# Mutating a minibinder against an Elizabethkingia single-stranded DNA-binding protein

The binder covers a helix and the neighbouring C-terminal strand of its target, a single-stranded DNA-binding protein from Elizabethkingia.

Target sequence: MEKTNRIYLSGEIIADVDFSCESCAIAWVKLETIDSFVDEAGEEYSTVQDHNLVAVGNIAEIFKNFLLKGMKIQVWGKLAYHSYKEGDKDLRHVSIHVEKVKY

Starting binder, 71 residues: MELEFFVDEAQLKGFIKLMSKKALKVDVKEEDDYEVIRFEYEKSVIYGYIYKLDDDEYEDYDYYLVVEEVN

Folding the sequences together gives this model.
């Protein structure tokens, strides 16, 4: 059985690109997705989720200059989990390492 | 890594200027239906594929830009 780590998201950029250029260019993009369904009574429900997209190097520079709040984009990538410390606590967050974007 | 954008002429010029700033070498090749710009860096190469759009279909954009990074 093949092991895979692939994701696809279609959504809207909801914040300005967060960019850092210390030792290596890094860009974070916040993408909103909405899932909708209709129950038995015909009532519509939706779930809104925010996703953290990340890119590095030359791609991060492109993101900083070309991706804008309000843009609707398609994203392909992989899930990445990052551990860090805040005081004595070990914390973990998830991000999406971007492999392809279509606008 | 691949990026696909609809862009106007100003955005295309901005992209080329951005990618050229740190490039070691920039090569341009004209094909029948598109242009390819190759930006060479120390550890990677970026290709920009530039397709001119039909004005009838794409009022707000002039080009379709595909960006591919190869390490």
């Amino acid at each position: 059985m093949e092991k895979t780590n692939r994701i696809y998201l279609s959504g809207e950029i909801i914040a300005d690109v967060d960019f850092s250029c210390e030792s290596c260019a890094i860009a974070w993009v916040k993408l909103e997705t909405i899932d909708s369904f209709v129950d038995e009574a015909g009532e519509e429900y939706s779930t809104v989720q925010d996703h953290n997209l990340v890119a590095v190097g030359n791609i991060a520079e492109i993101f900083k200059n070309f991706l804008l709040k309000g843009m609707k984009i398609q994203v392909w990538g992989k899930l990445a989990y990052h551990s860090y410390k805040e005081g004595d606590k070990d914390l973990r967050h998830v991000s999406i390492h971007v492999e392809k974007v279509k606008y | 890594m691949e990026l696909e954008f609809f862009v106007d002429e100003a955005q295309l010029k901005g992209f080329i200027k951005l990618m050229s700033k740190k490039a070691l070498k920039v090569d341009v090749k004209e094909e029948d239906d598109y242009e390819v710009i190759r930006f060479e860096y120390e550890k990677s190469v970026i290709y920009g594929y530039i397709y001119k759009l039909d004005d009838d279909e794409y009022e707000d954009y002039d080009y379709y830009l595909v960006v591919e990074e190869v390490n």

All structures and outcomes here are computed, not measured. Each variant mutates the reference, the best binder so far, and is compared with it.

## Phenylalanine 15 to valine, isoleucine 46 to threonine

Binder Phe15 rests on target Ile62 and Phe66, and binder Ile46 on target Asn58. Can smaller residues serve? The pair is predicted to destabilize the complex. No reliable pose emerges, perhaps because nonpolar surface is lost.

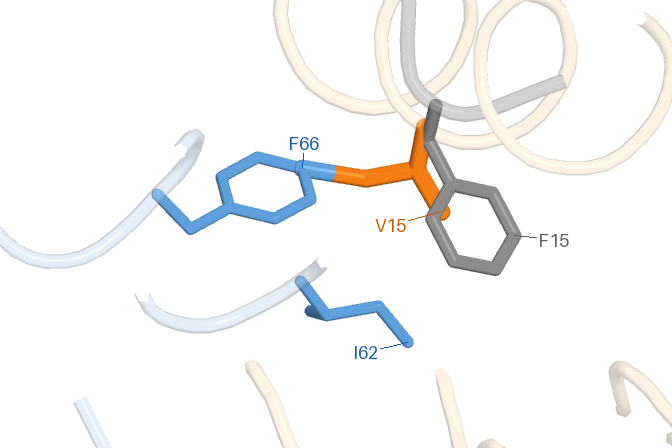
Phenylalanine 15 to valine near Ile62 and Phe66, with the old side chain gray, the new orange and target residues blue. These views use one predicted model apiece and draw its polar contacts as dashes; the text counts only contacts that most of the models share.

## Leucine 18 to phenylalanine, tyrosine 64 to phenylalanine

Binder Leu18 meets target Ile62, Asn65 and Phe66, while binder Tyr64 grazes target Lys102. What do two phenylalanines do? The variant scores below the reference. Its placement is uncertain, and neither mutation can be singled out.

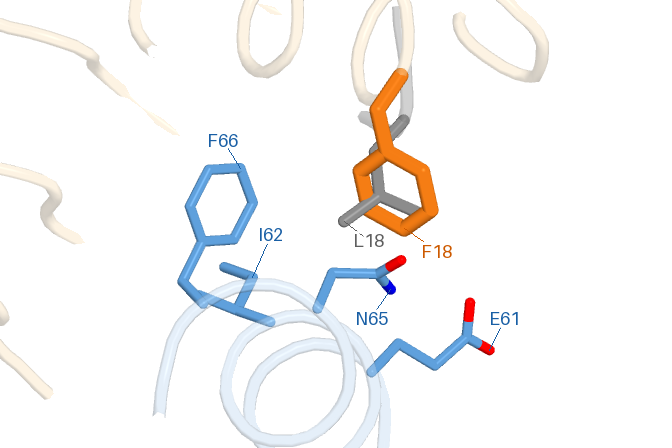
Leucine 18 to phenylalanine near target Glu61, Ile62, Asn65 and Phe66.

## Serine 44 to alanine

Does the hydroxyl of binder Ser44, a loop residue brushing target Asn58, matter? Removing it is predicted to destabilize the complex. No dependable pose remains, which so light a contact does not explain.

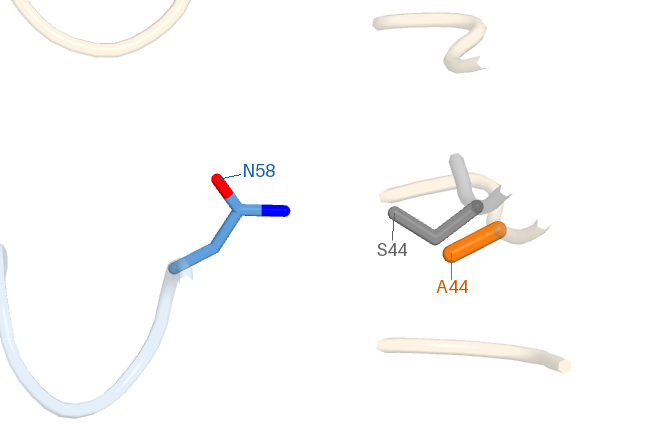
Serine 44 to alanine near target Asn58.

## Leucine 18 to tyrosine

Can tyrosine replace the binder's helical Leu18 against target Ile62, Asn65 and Phe66? This variant scores below the reference. It finds no convincing pose, suggesting that a ring fits poorly here.

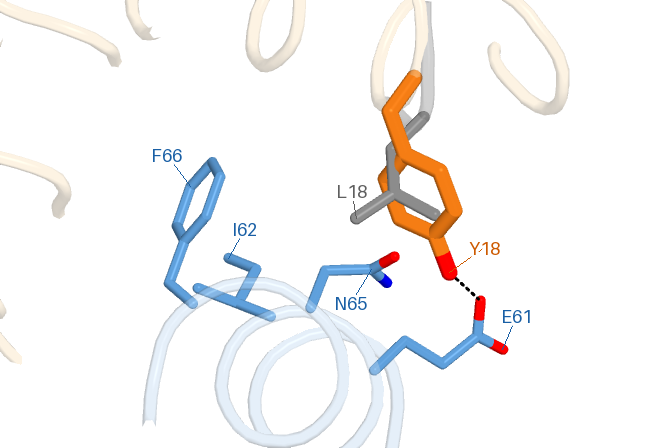
Leucine 18 to tyrosine near target Glu61, Ile62, Asn65 and Phe66.

## Phenylalanine 6 to leucine

Binder Phe6, in the first strand, skims target Tyr103. Does leucine differ? The variant scores level with the reference and is not kept. Leucine touches just as lightly, so the ring probably adds little.

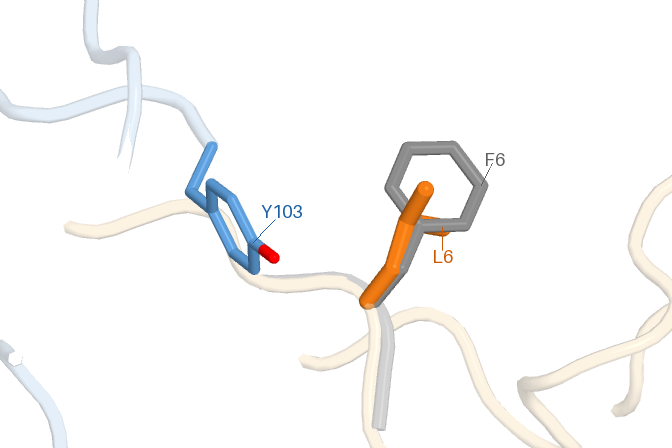
Phenylalanine 6 to leucine near target Tyr103.

## Leucine 3 to lysine, valine 67 to threonine

Binder Leu3 nestles among target Ile59, Ile62, Phe63 and Val101, and binder Val67 grazes Ile62. How do polar replacements fare? They are predicted to destabilize the complex. The pose becomes uncertain, plausibly because lysine brings charge into a hydrophobic patch, though threonine may contribute.

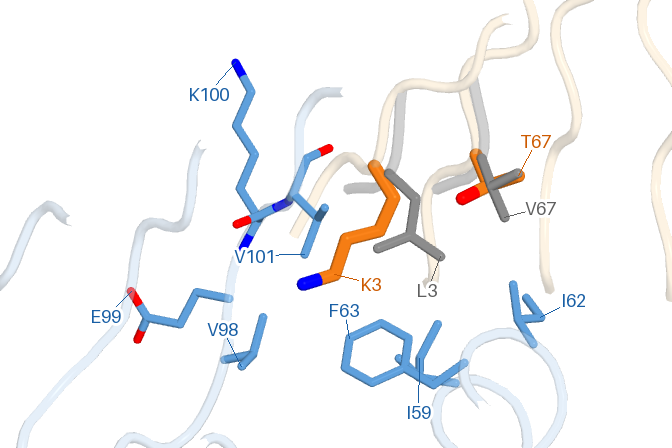
Leucine 3 to lysine and valine 67 to threonine, overlaid on the earlier pose near target Ile59, Ile62, Phe63 and Val101.

## Phenylalanine 6 to proline, glycine 14 to phenylalanine

Binder Phe6 and Gly14 hardly reach target Tyr103 and Phe66, respectively. What happens when both change? The pair is predicted to stabilize the complex greatly and becomes the reference.

Pro6 now sits against target Tyr103, and Phe14 against target Asn65 and Phe66. Binder Phe5 loses target Leu67, and binder Leu18 loses target Ile62. Firmer packing at both mutated sites may outweigh these losses.

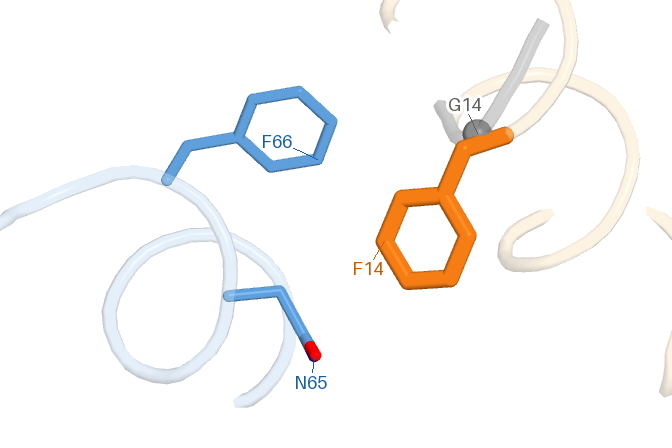
Glycine 14 to phenylalanine near target Asn65 and Phe66.

## Proline 6 to phenylalanine, glutamine 11 to glutamate

Binder Pro6 leans on target Tyr103, and binder Gln11 skims target Phe66. What follows from restoring the ring and adding a charge? The variant scores far below the reference. Both new residues make only glancing contact. Lost proline packing could be responsible, as could a charge beside Phe66.

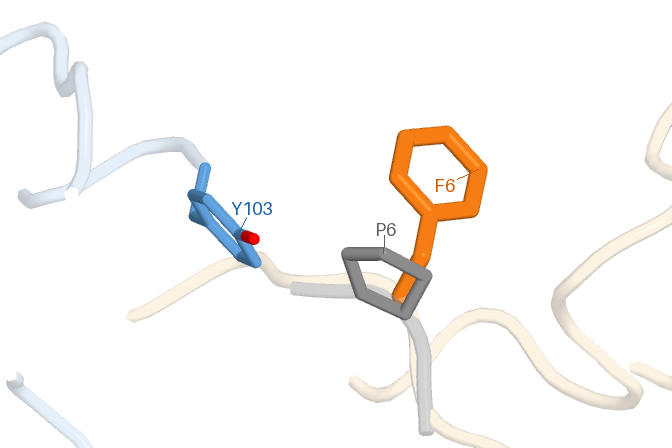
Proline 6 to phenylalanine near target Tyr103.

## Isoleucine 46 to leucine

Binder Ile46, in the fourth strand, contacts target Asn58. Does moving its branch point matter? Leucine is predicted to stabilize the complex, and this variant becomes the reference.

Leu46 only brushes target Asn58 and Ile62. However, binder Leu18 gains target Glu61, and binder Glu69 trades packing on target Ile59 for a hydrogen bond to Asn58. The benefit may therefore be indirect.

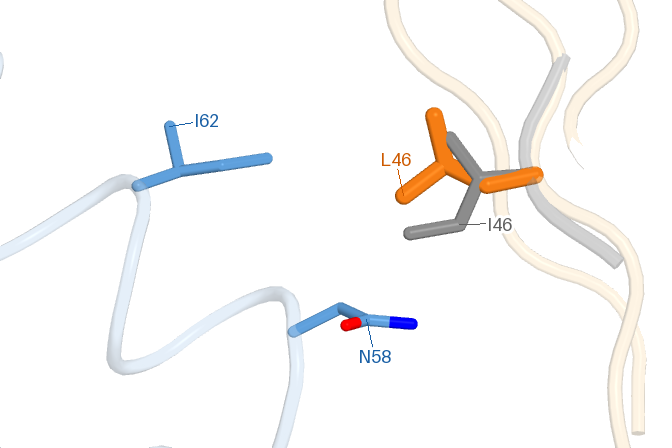
Isoleucine 46 to leucine near target Asn58 and Ile62.

## Leucine 18 to phenylalanine

With binder Leu18 now against target Glu61 and Asn65, how does phenylalanine alone fare? It scores far below the reference. The ring keeps only Glu61, although binder Met19 gains target Asn58 and binder Lys22 forms a salt bridge with Glu61. Leucine's shape seems to suit this site better.

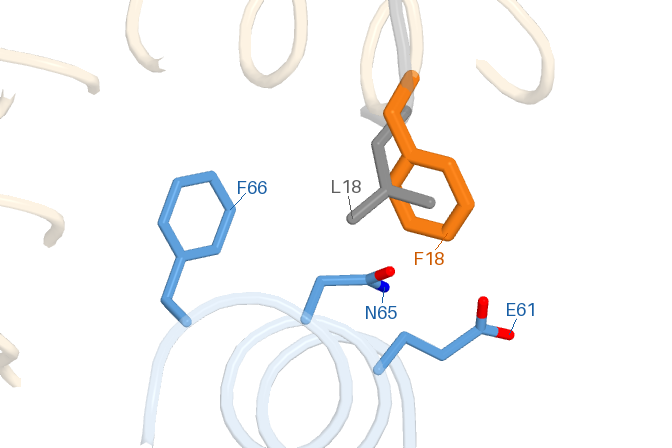
Leucine 18 to phenylalanine near target Glu61, Asn65 and Phe66.

## Glutamate 4 to valine, glutamine 11 to methionine

Binder Glu4 forms a salt bridge with target Lys100, touches Lys102, and makes backbone hydrogen bonds with Val101 and Tyr103. Binder Gln11 grazes target Phe66. What do nonpolar replacements do? Predicted stability is about unchanged, so the reference stays.

Val4 loses only the salt bridge, while Met11 gains packing on Phe66 and binder Val7 loses it. These effects may cancel.

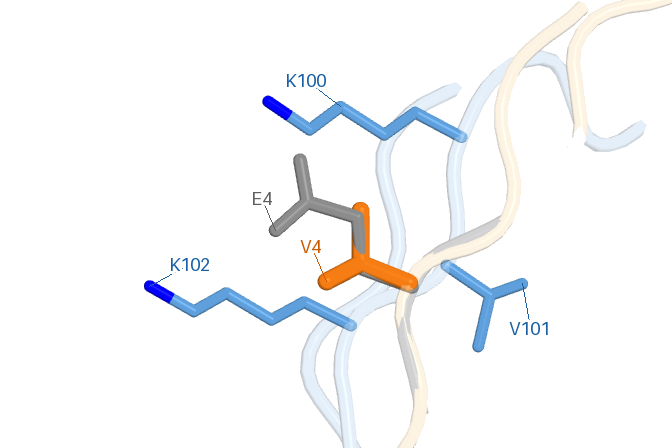
Glutamate 4 to valine near target Lys100, Val101 and Lys102.

## Leucine 3 to isoleucine, phenylalanine 14 to lysine

Binder Leu3 contacts target Ile59, Ile62, Phe63 and Val101, and binder Phe14 covers target Asn65 and Phe66. Can isoleucine and lysine substitute? The variant scores about even with the reference, which stands.

Both keep those contacts, and Lys14 adds a hydrogen bond to Asn65's backbone, while binder Val7 leaves Phe66. Lysine's long carbon chain apparently stands in for the ring.

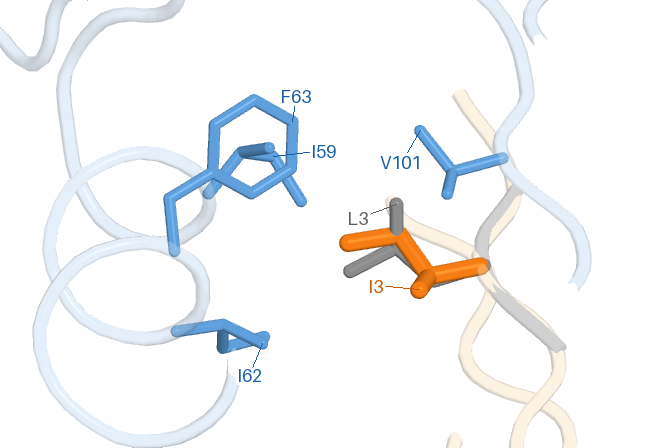
Leucine 3 to isoleucine near target Ile59, Ile62, Phe63 and Val101.

## Tyrosine 41 to phenylalanine

Does binder Tyr41, in a loop against target Asn58, need its hydroxyl? The variant scores much like the reference and is set aside. Phe41 holds the contact, so the ring seems sufficient, and binder Lys22 gains a salt bridge with target Glu61.

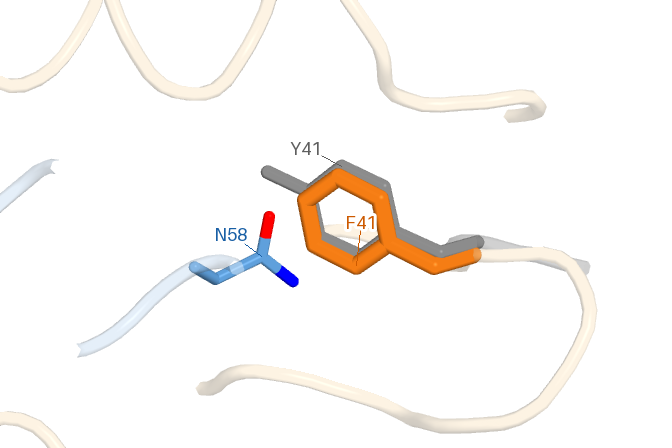
Tyrosine 41 to phenylalanine near target Asn58.

## Glutamate 2 to aspartate, methionine 19 to arginine

Binder Glu2 pairs its backbone with target Glu99 and Val101 and its charge with Lys100. Binder Met19 lies on target Ile62. What do a shorter acid and a new positive charge do? They are predicted to destabilize the complex severely. No trustworthy pose results. Aspartate favors strands less, and arginine may suit Ile62 poorly, so either could be the cause.

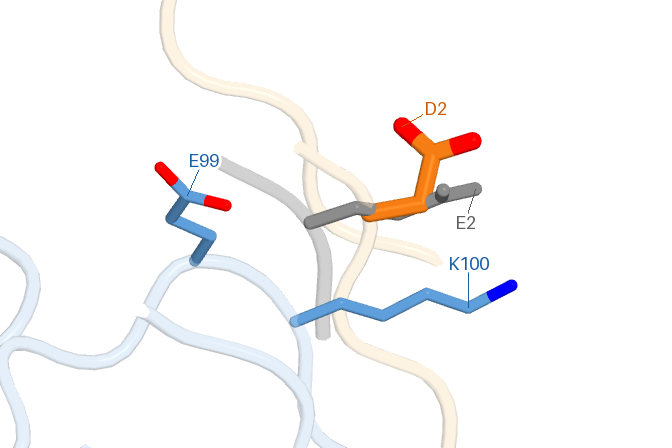
Glutamate 2 to aspartate, overlaid on the earlier pose near target Glu99 and Lys100.

## Tyrosine 58 to tryptophan

Binder Tyr58, in a loop, just reaches target Tyr103. What does a larger ring change? Predicted stability hardly moves, and the reference remains. Tryptophan's contact is equally faint, so its bulk probably goes unused.

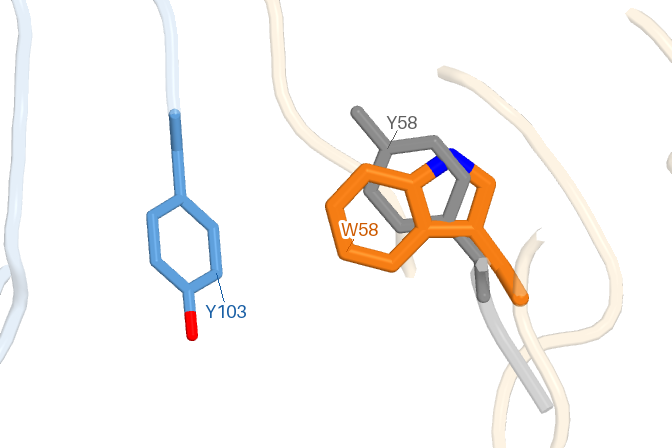
Tyrosine 58 to tryptophan near target Tyr103.

## Glutamate 69 to tyrosine

Binder Glu69, in the fifth strand, hydrogen-bonds to target Asn58. Can tyrosine take its place? The variant scores far below the reference. Tyr69 packs against target Ile59, while binder Leu3 loses that contact. The new packing apparently cannot repay the missing hydrogen bond.

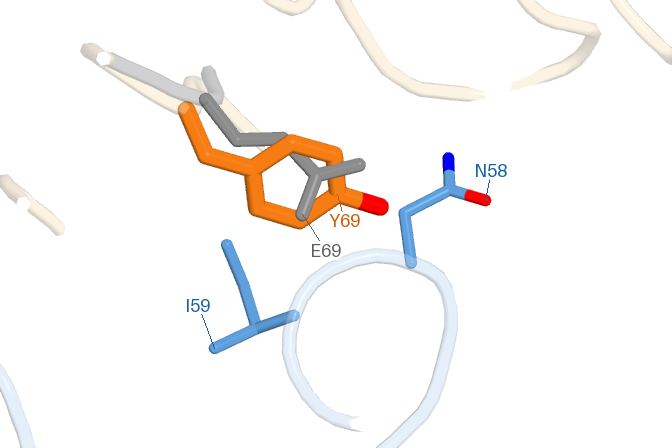
Glutamate 69 to tyrosine near target Asn58 and Ile59.

## Glutamate 2 to histidine, glutamate 4 to leucine

Binder Glu2 and Glu4 both pair with the target strand and form salt bridges with target Lys100. What if both are replaced? A large destabilization is predicted. The pose is unreliable. Since the Val4 variant holds level, the likely problem is changing Glu2 or losing both acids.

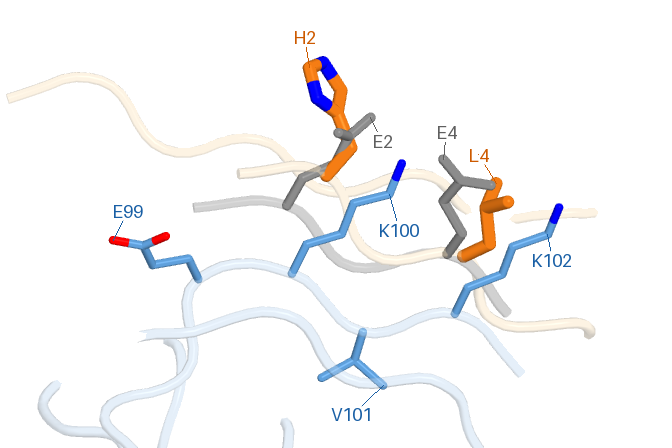
Glutamate 2 to histidine and glutamate 4 to leucine, overlaid on the earlier pose near target Glu99, Lys100, Val101 and Lys102.

## Phenylalanine 5 to methionine, tyrosine 58 to arginine

Binder Phe5 contacts target Ile62, Phe66 and Tyr103, and binder Tyr58 skims Tyr103. How do flexible chains compare with these rings? The variant scores above the reference and replaces it.

Met5 keeps Phe66 and Tyr103, and Arg58 has no stable target contact. Binder Leu3 loses target Ile59 and Ile62, and binder Val7 loses Phe66. The contacts do not explain the gain, and neither mutation is isolated.

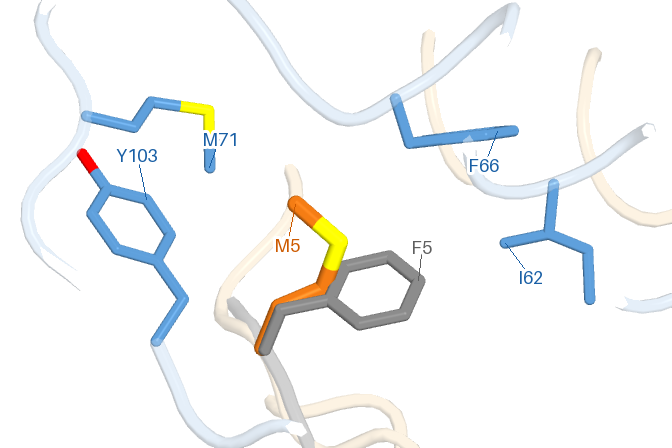
Phenylalanine 5 to methionine near target Ile62, Phe66, Met71 and Tyr103.

## The final design

This last variant, carrying Met5, Pro6, Phe14, Leu46 and Arg58, is the best overall. It scores far above the start, with a confidently predicted interface.

Final binder: MELEMPVDEAQLKFFIKLMSKKALKVDVKEEDDYEVIRFEYEKSVLYGYIYKLDDDEREDYDYYLVVEEVN

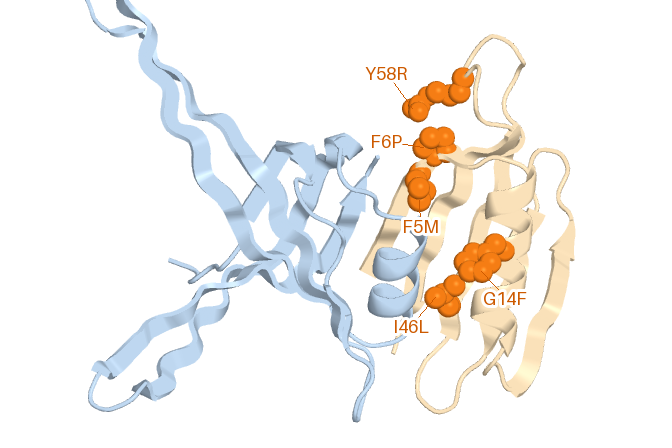
The final complex, with the target pale blue, the binder pale orange and side chains that differ from the start as orange spheres.

## What this target wants

The predictions favor a binder strand whose residues 2 and 4 pair with the backbone of target Glu99, Val101 and Tyr103, with glutamate at 2 facing target Lys100. Nonpolar binder residues 1 and 3 cover target Phe63 and its neighbours, while Met5 and Pro6 meet target Tyr103.

Along the target helix, they favor a large or long side chain at binder position 14, leucine at 18, and nonpolar Phe15 and Met19 over target Ile62. Near target Asn58, they favor a ring at binder position 41, leucine at 46 and a hydrogen-bonding glutamate at 69.

They disfavor aromatic rings at 18, alanine at 44 and tyrosine at 69. Less certainly, because these come from paired mutations, they disfavor charges at 3 or 19, shrinking Phe15, and removing both acids that face Lys100.